The target, a thioredoxin domain-containing protein from Gammaproteobacteria: MNRLTALRTMLWAALMAASSAAVGAPPGGVPGIAPGSPAPEIAGPMLRGEPLRLSGLRGKVVLVDFWASYCGPCILAMPEINRIRTDLHAQGHAQHFEVVGVAMDRESDKAEQFLGRVSVDYPIIIDTLGLAAHSYGVWRLPATYLIDAEGTIQRIWYGFGDTFAADIRHYAEAFLAARDGPDAP

The starting minibinder, 70 residues long: DYYFFQRMKEQEEKFKKKYEKLLEKIKSGKGSAEEIAKEQKKLLKMYKKMQKEDPEFFKEHQEEMKKLLQ

Here is the predicted structure of the unmutated complex.
Amino acid sequence: MNRLTALRTMLWAALMAASSAAVGAPPGGVPGIAPGSPAPEIAGPMLRGEPLRLSGLRGKVVLVDFWASYCGPCILAMPEINRIRTDLHAQGHAQHFEVVGVAMDRESDKAEQFLGRVSVDYPIIIDTLGLAAHSYGVWRLPATYLIDAEGTIQRIWYGFGDTFAADIRHYAEAFLAARDGPDAP
Amino acid sequence: DYYFFQRMKEQEEKFKKKYEKLLEKIKSGKGSAEEIAKEQKKLLKMYKKMQKEDPEFFKEHQEEMKKLLQ
């Protein structure tokens, strides 16, 4: 290994270690990021929608979905998430429910090409440098985070399975109801 | 040879410092969404310039990240 390769490996090992520190040792959970934790901030360049910070969505139940163009299951997951958003917005929750996609592609044009095949209507940030992924300790895709109106992570889904859409819809509806209280319209 | 490695070391440390500073700025809530997006684009330009000047630069990280996230 030449010295240039060693220096680059050392730099990226530090970045990889920082990226994986929050997700390391999951004996049923991920240290640092778990239900009950504050949702780490998200901001960055947009592939879709107006510039945003996750903290600017306080008051809403937010679903954050990490994906990439090379993620096979994301082809199935993203349309289901989009349908949940569309349905909840049609049911009167447009002011209190949002989805934020976080594309993890290193090349934004690959993420753009993927979005030509998977049409979604929600805002999408491109996380080419892994800043959001690092903060959340993302280790598997898709990674989907349900965040309540106070900015607290309430549920996390890793991967894609048969109950994916039903679980997400169930918990999104529950936290929308909890946000409004029993007497809210 | 020595001056080449010194320059690469300096560039990598500068990138790491900017990356960590931007990450901390995001985490602390400082800066608008537009400002953060602009700073990320500038940092991405720096990354791509370093990669273009040395095509092996960060190559191992890209492959490792793809493996971890599949």

In the starting model, the binder's first two helices lay across the target's L129, L131 and H134 and a neighbouring stretch running from E41 to R53. The binder's third helix reached toward the target's R106, and further contacts involved the target's N-terminal segment. All structures and binding effects described here were computed, and none was measured.

The first design changed the binder's K to R at position 9 and F to M at position 58. With these applied, predicted binding was reduced. Neither side chain at position 9 held a lasting contact. In the third helix, F58 had rested against the target's W12, whereas M58 did not, and the binder's L69 also lost the target's V138. Giving up an aromatic pairing may have been the cost, though the mutations were not tried separately. The starting sequence remained the working design.

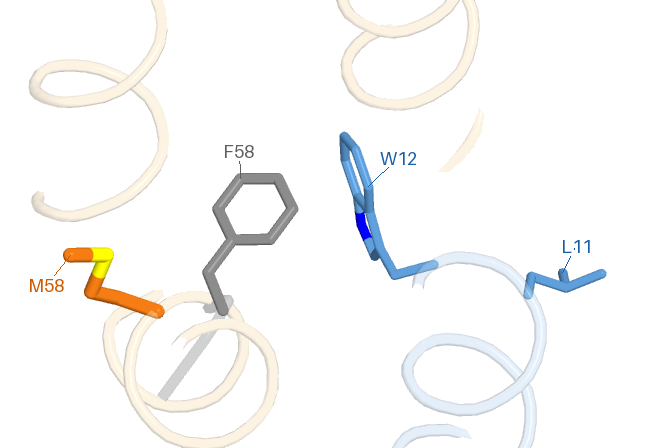
F to M at position 58 beside the target's L11 and W12, with the old side chain gray, the new one orange and target residues blue. Throughout, dashed lines are the polar contacts of just the one model drawn; only those that persist from model to model count as bonds in the text.

Next came E to F at position 12 and K to Q at position 27, both in the first helix. Their computed effect on binding was an improvement. K27 had only grazed the target's E41 and S135. Q27 settled against the target's P40 and E41 and hydrogen-bonded to the E41 backbone and to S135, as suits an amide that can both donate and accept. F12 gave up E12's contact with the target's R8, the binder repositioned, and its L69 left the target's M104 and V138. Q27 seemed the likelier contributor, but neither mutation was isolated. Both entered the working design.

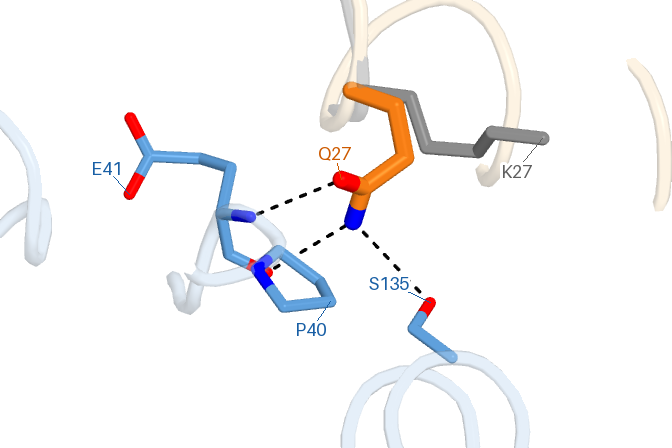
K to Q at position 27 with the target's P40, E41 and S135.

Swapping in Q to K at position 27 and Q to M at position 40 left a far weaker predicted binder, which could not be placed reliably on the target. The first mutation undid the new amide. The second removed a glutamine in the second helix that had hydrogen-bonded to the backbone of the target's A43 while touching P45 and L131. Losing polar anchors on both helices was a plausible cause, and the pair was dropped.

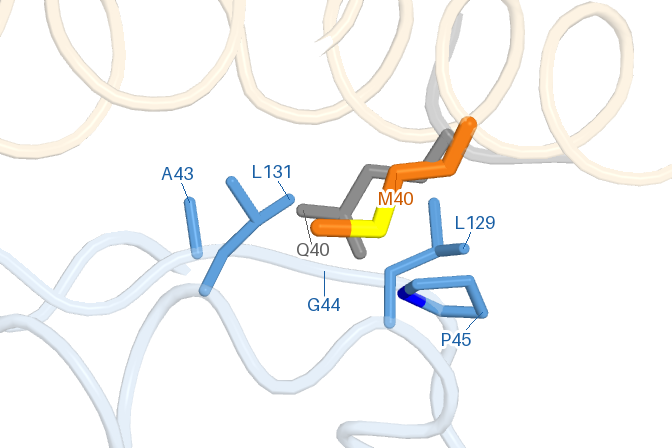
Q to M at position 40, overlaid on the earlier pose, with the target's A43, P45 and L131.

With L to R at position 69, predicted binding was roughly maintained. Near the end of the third helix, L69 had touched the target's L129 and made a backbone hydrogen bond to R106. R69 kept neither and brought its positive charge close to that same arginine. However, the binder moved and its F5 met the target's R8, perhaps in compensation. The working design kept L69.

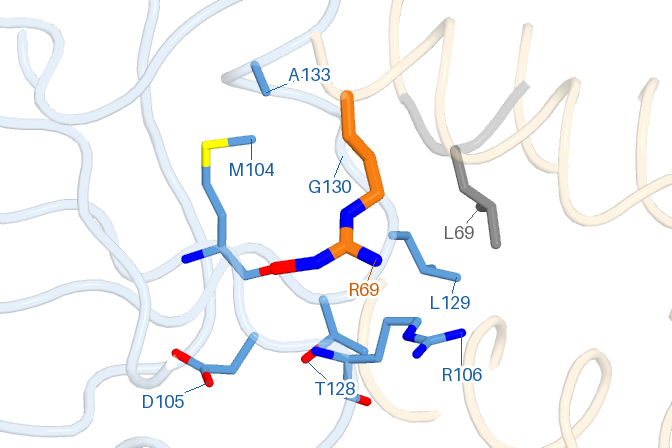
L to R at position 69 near the target's R106 and L129, with the old binder overlaid on the new pose.

The effect of G to S at position 29 and I to R at position 36 was a large reduction in predicted binding, with no dependable placement. G29, in the loop after the first helix, had just brushed the target's R53, while I36 in the second helix had lain against A43. Serine may have restricted the turn, or a long, charged arginine may have fitted poorly in a nonpolar contact. Neither was kept.

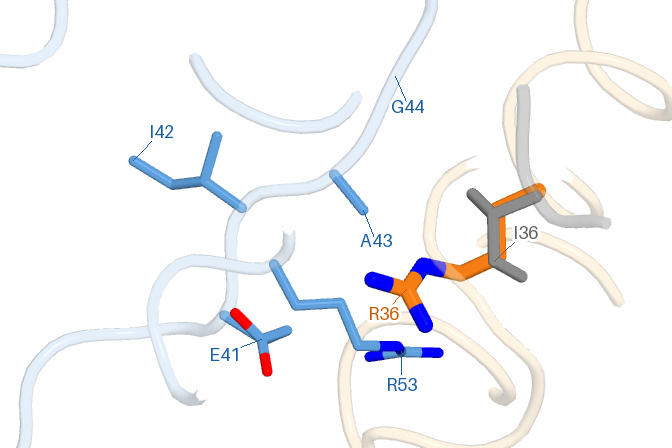
I to R at position 36, overlaid on the earlier pose, with the target's E41, A43 and R53.

Introducing L to Q at position 43 and L to F at position 69 gave a weaker predicted binder. Q43, in the second helix, still touched the target's L129, but offered it a polar amide in place of a hydrocarbon. F69 lay against the target's R106 and L129 without the earlier backbone hydrogen bond. The binder's Q70 gained a backbone hydrogen bond to the target's H134, yet the working design stayed ahead.

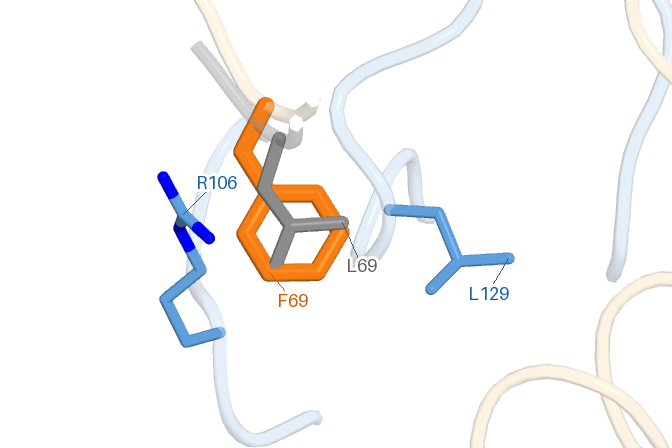
L to F at position 69 with the target's R106 and L129, the old binder overlaid on the new pose.

With K to E at position 30 and L to F at position 69, computed binding was about unchanged. Loop residue 30 kept its backbone hydrogen bond to the target's R53, and F69 still touched L129 in a shifted arrangement, again without the bond to R106. Since F69 was tolerated here, the previous loss more likely came from making position 43 polar. Neither mutation was adopted.

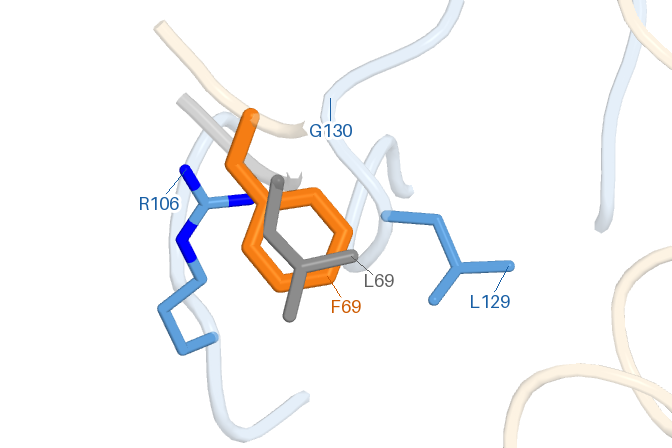
L to F at position 69 with the target's R106, L129 and G130.

The effect of Q to L at position 40, made alone, was a large fall in predicted binding, and the binder no longer had a credible placement. Leucine might seem a good match for the target's P45 and L131, but it cannot hydrogen-bond to the A43 backbone through its side chain. Methionine shares that limitation, so both results suggested that this mostly nonpolar spot needed a polar partner. Q40 stayed.

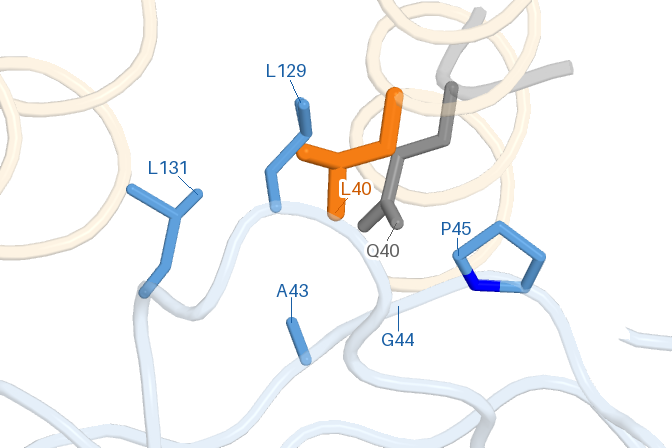
Q to L at position 40 with the target's A43, P45 and L131.

Substituting L to K at position 22 and A to V at position 37 produced a much weaker predicted binder whose position was uncertain. L22 in the first helix had covered the target's L131, and A37 in the second had sat against P45. Lysine may have put charge on a greasy surface, and branched valine may have crowded a close fit. Either could explain the loss, and both were discarded.

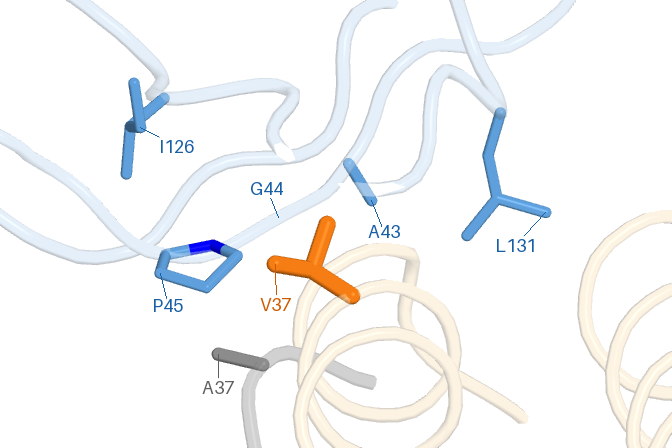
A to V at position 37, overlaid on the earlier pose, with the target's G44, P45 and L131.

With Y to W at position 19, predicted binding was enhanced. This first-helix tyrosine had hydrogen-bonded to the backbone of the target's L129 and touched L129 and L131. Tryptophan kept the hydrogen bond and the L131 contact and reached H134, while the binder's F15 took up contact with L129. The larger ring apparently covered more surface while still supplying a donor. W19 joined the working design.

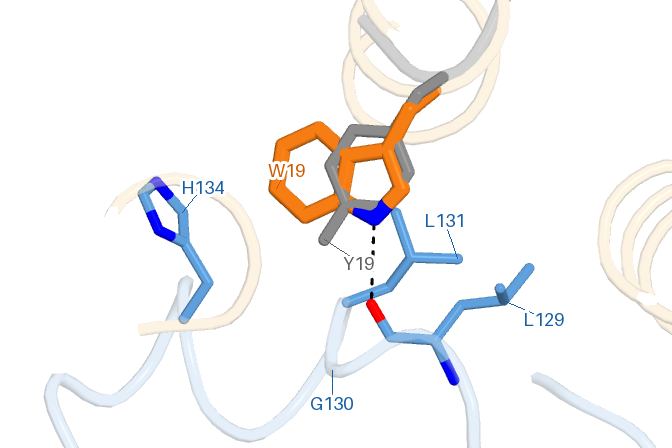
Y to W at position 19 with the target's L129, L131 and H134.

The computed effect of K to E at position 30, now alone, was neutral. An acid near the target's R53 might look attractive, but no salt bridge appeared. Both residues bonded to R53 through the binder's backbone, which probably explained why reversing the charge mattered so little. K30 was retained.

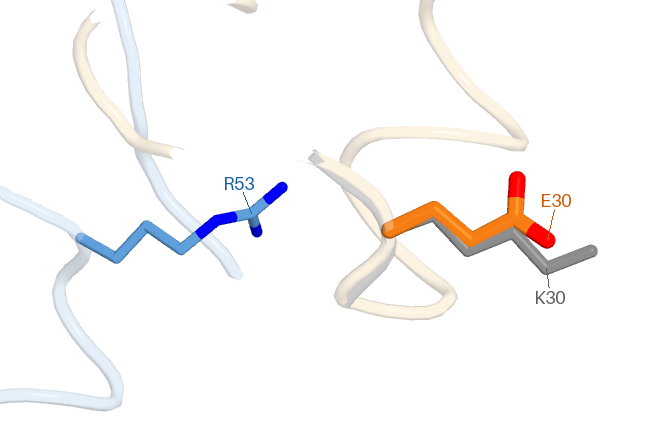
K to E at position 30 beside the target's R53.

Swapping in D to S at position 1 and L to Y at position 44 gave a stronger predicted binder. Position 1 had no persistent contact either way. In the second helix, Y44 preserved leucine's contacts with the target's T128 and L129, extended to R106, and hydrogen-bonded to the R106 backbone and to E107. The binder's K48 also formed a salt bridge with E107. A ring tipped with a hydroxyl plausibly suited this boundary between nonpolar and charged surface, although Y44 was not tested alone. Both mutations were carried forward.

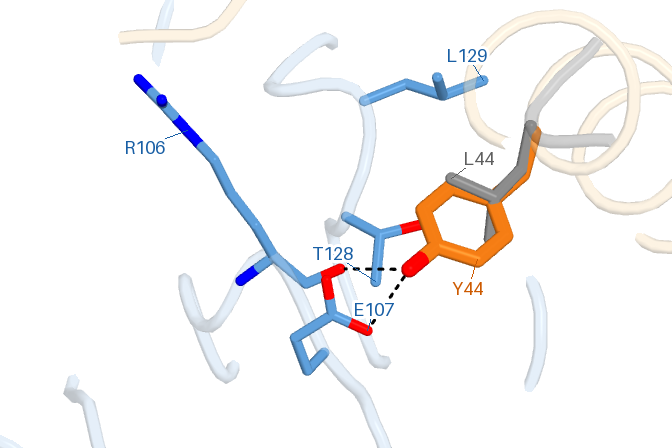
L to Y at position 44 with the target's R106, E107, T128 and L129.

With E to Q at position 24, binding was predicted to hold about level. Neither side chain at this first-helix position engaged the target, so removing the charge presumably had little to act on. The binder's L69 picked up a contact with the target's R106 without clear benefit, and E24 stayed.

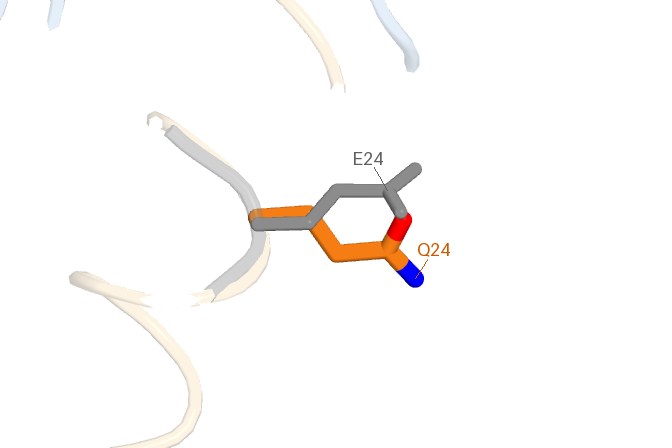
E to Q at position 24, with no target residue near enough to be drawn.

The effect of K to E at position 66, judged against the working design, was neutral in the prediction. K66 in the third helix had no regular partner, whereas E66 formed a salt bridge with the target's R106, which the binder's L69 also touched. Exposed charge pairs often gain little over their interactions with water, and that may have applied here. The mutation was not adopted.

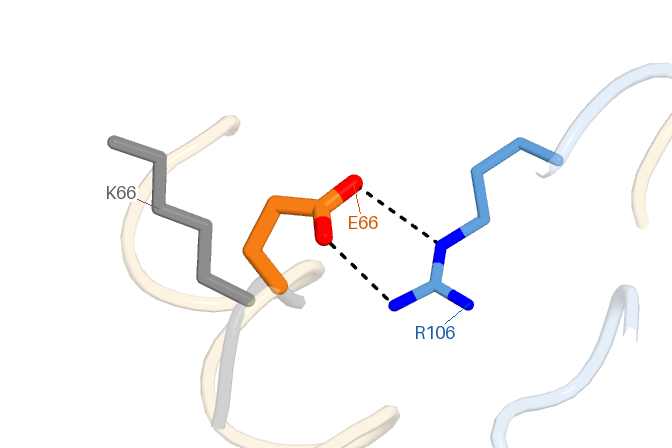
K to E at position 66 beside the target's R106.

Combining I to R at position 26 with K to E at position 66 left a far weaker predicted binder, with no trustworthy bound arrangement. Because E66 alone had been harmless, the result pointed to R26. Late in the first helix, I26 had nestled against the target's E41 and L131, with its backbone bonded to R53. Arginine probably disrupted that compact fit and may have been repelled by R53. The pair was set aside.

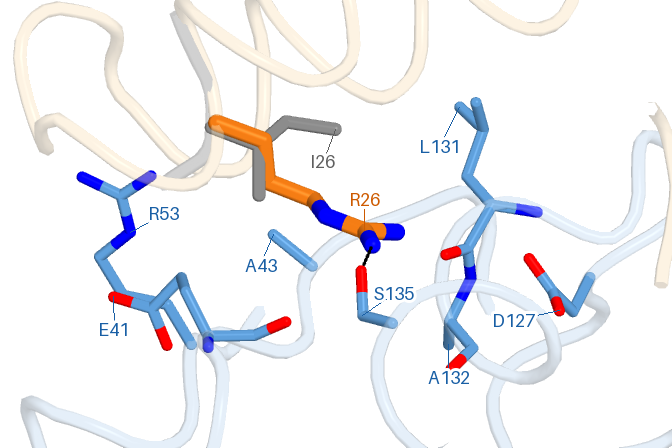
I to R at position 26 with the target's E41, R53 and L131.

With L to F at position 22 and L to A at position 23, predicted binding was sharply reduced, and the model could not settle on a placement. Both leucines had pressed on the target's L131. Phenylalanine may have been too bulky, or alanine may have left a gap, so staying nonpolar was apparently not enough. Both leucines were kept.

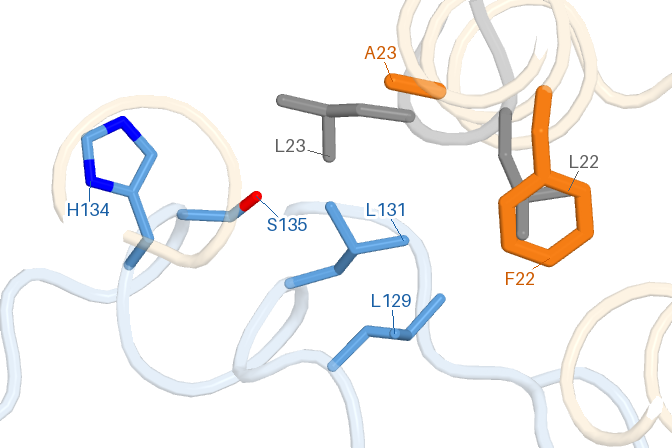
L to F at position 22 and L to A at position 23 with the target's L129, L131 and H134.

The effect of A to R at position 33 and E to K at position 34 was a large drop in predicted binding, again without a reliable placement. At the start of the second helix, A33 had fitted against the target's P51 and L52, and E34 against P51. The added bulk at position 33, or the extra positive charge near the target's R53, could have been responsible. Neither mutation was retained.

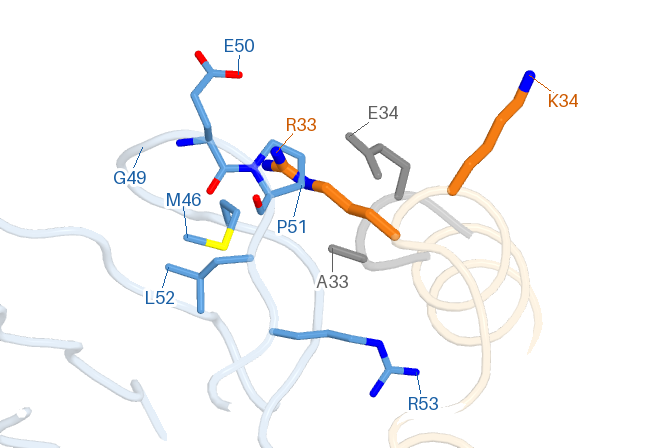
A to R at position 33 and E to K at position 34, overlaid on the earlier pose, with the target's P51, L52 and R53.

The best design overall carried D to S at position 1, E to F at position 12, Y to W at position 19, K to Q at position 27 and L to Y at position 44. It was predicted to bind far better than the start, with a confidently modelled interface that no longer included the target's N-terminal segment.

Its sequence was: SYYFFQRMKEQFEKFKKKWEKLLEKIQSGKGSAEEIAKEQKKLYKMYKKMQKEDPEFFKEHQEEMKKLLQ

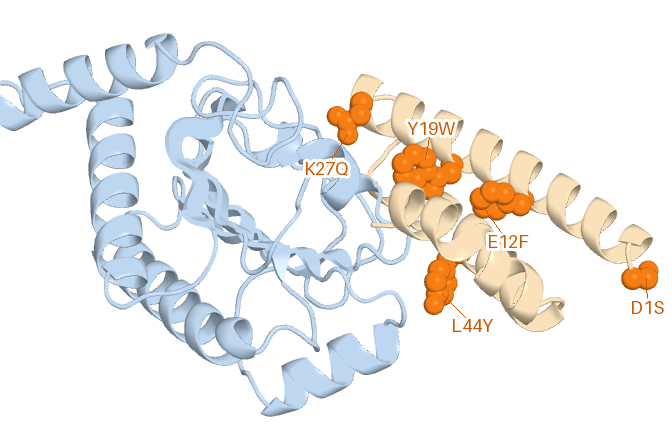
The final complex, with the target pale blue, the binder pale orange and the side chains that differ from the start as orange spheres.

For this target, the predictions favored close nonpolar cover of L129 and L131, supplied by the binder's F15, W19, L22, L23, I26 and L43. They also favored side chains that could both fit snugly and hydrogen-bond to the target's backbone: tryptophan at position 19 for L129, glutamine at 27 for E41, glutamine at 40 for A43 and tyrosine at 44 for R106. Of these, the choices at 19 and 40 had support from single mutations. Along the target's A43 to L52 stretch, the favored designs kept small alanines at binder positions 33 and 37 and isoleucine at 36, although these were only ever changed in pairs.

The predictions argued against a purely nonpolar side chain at binder position 40 and against arginine at 26. Less directly, they discouraged charge or polarity at 22, 36 and 43, extra bulk at 33 and 37, and resizing the leucines at 22 and 23. Charge changes at 24, 30, 66 and 69 made little computed difference, even when a salt bridge formed.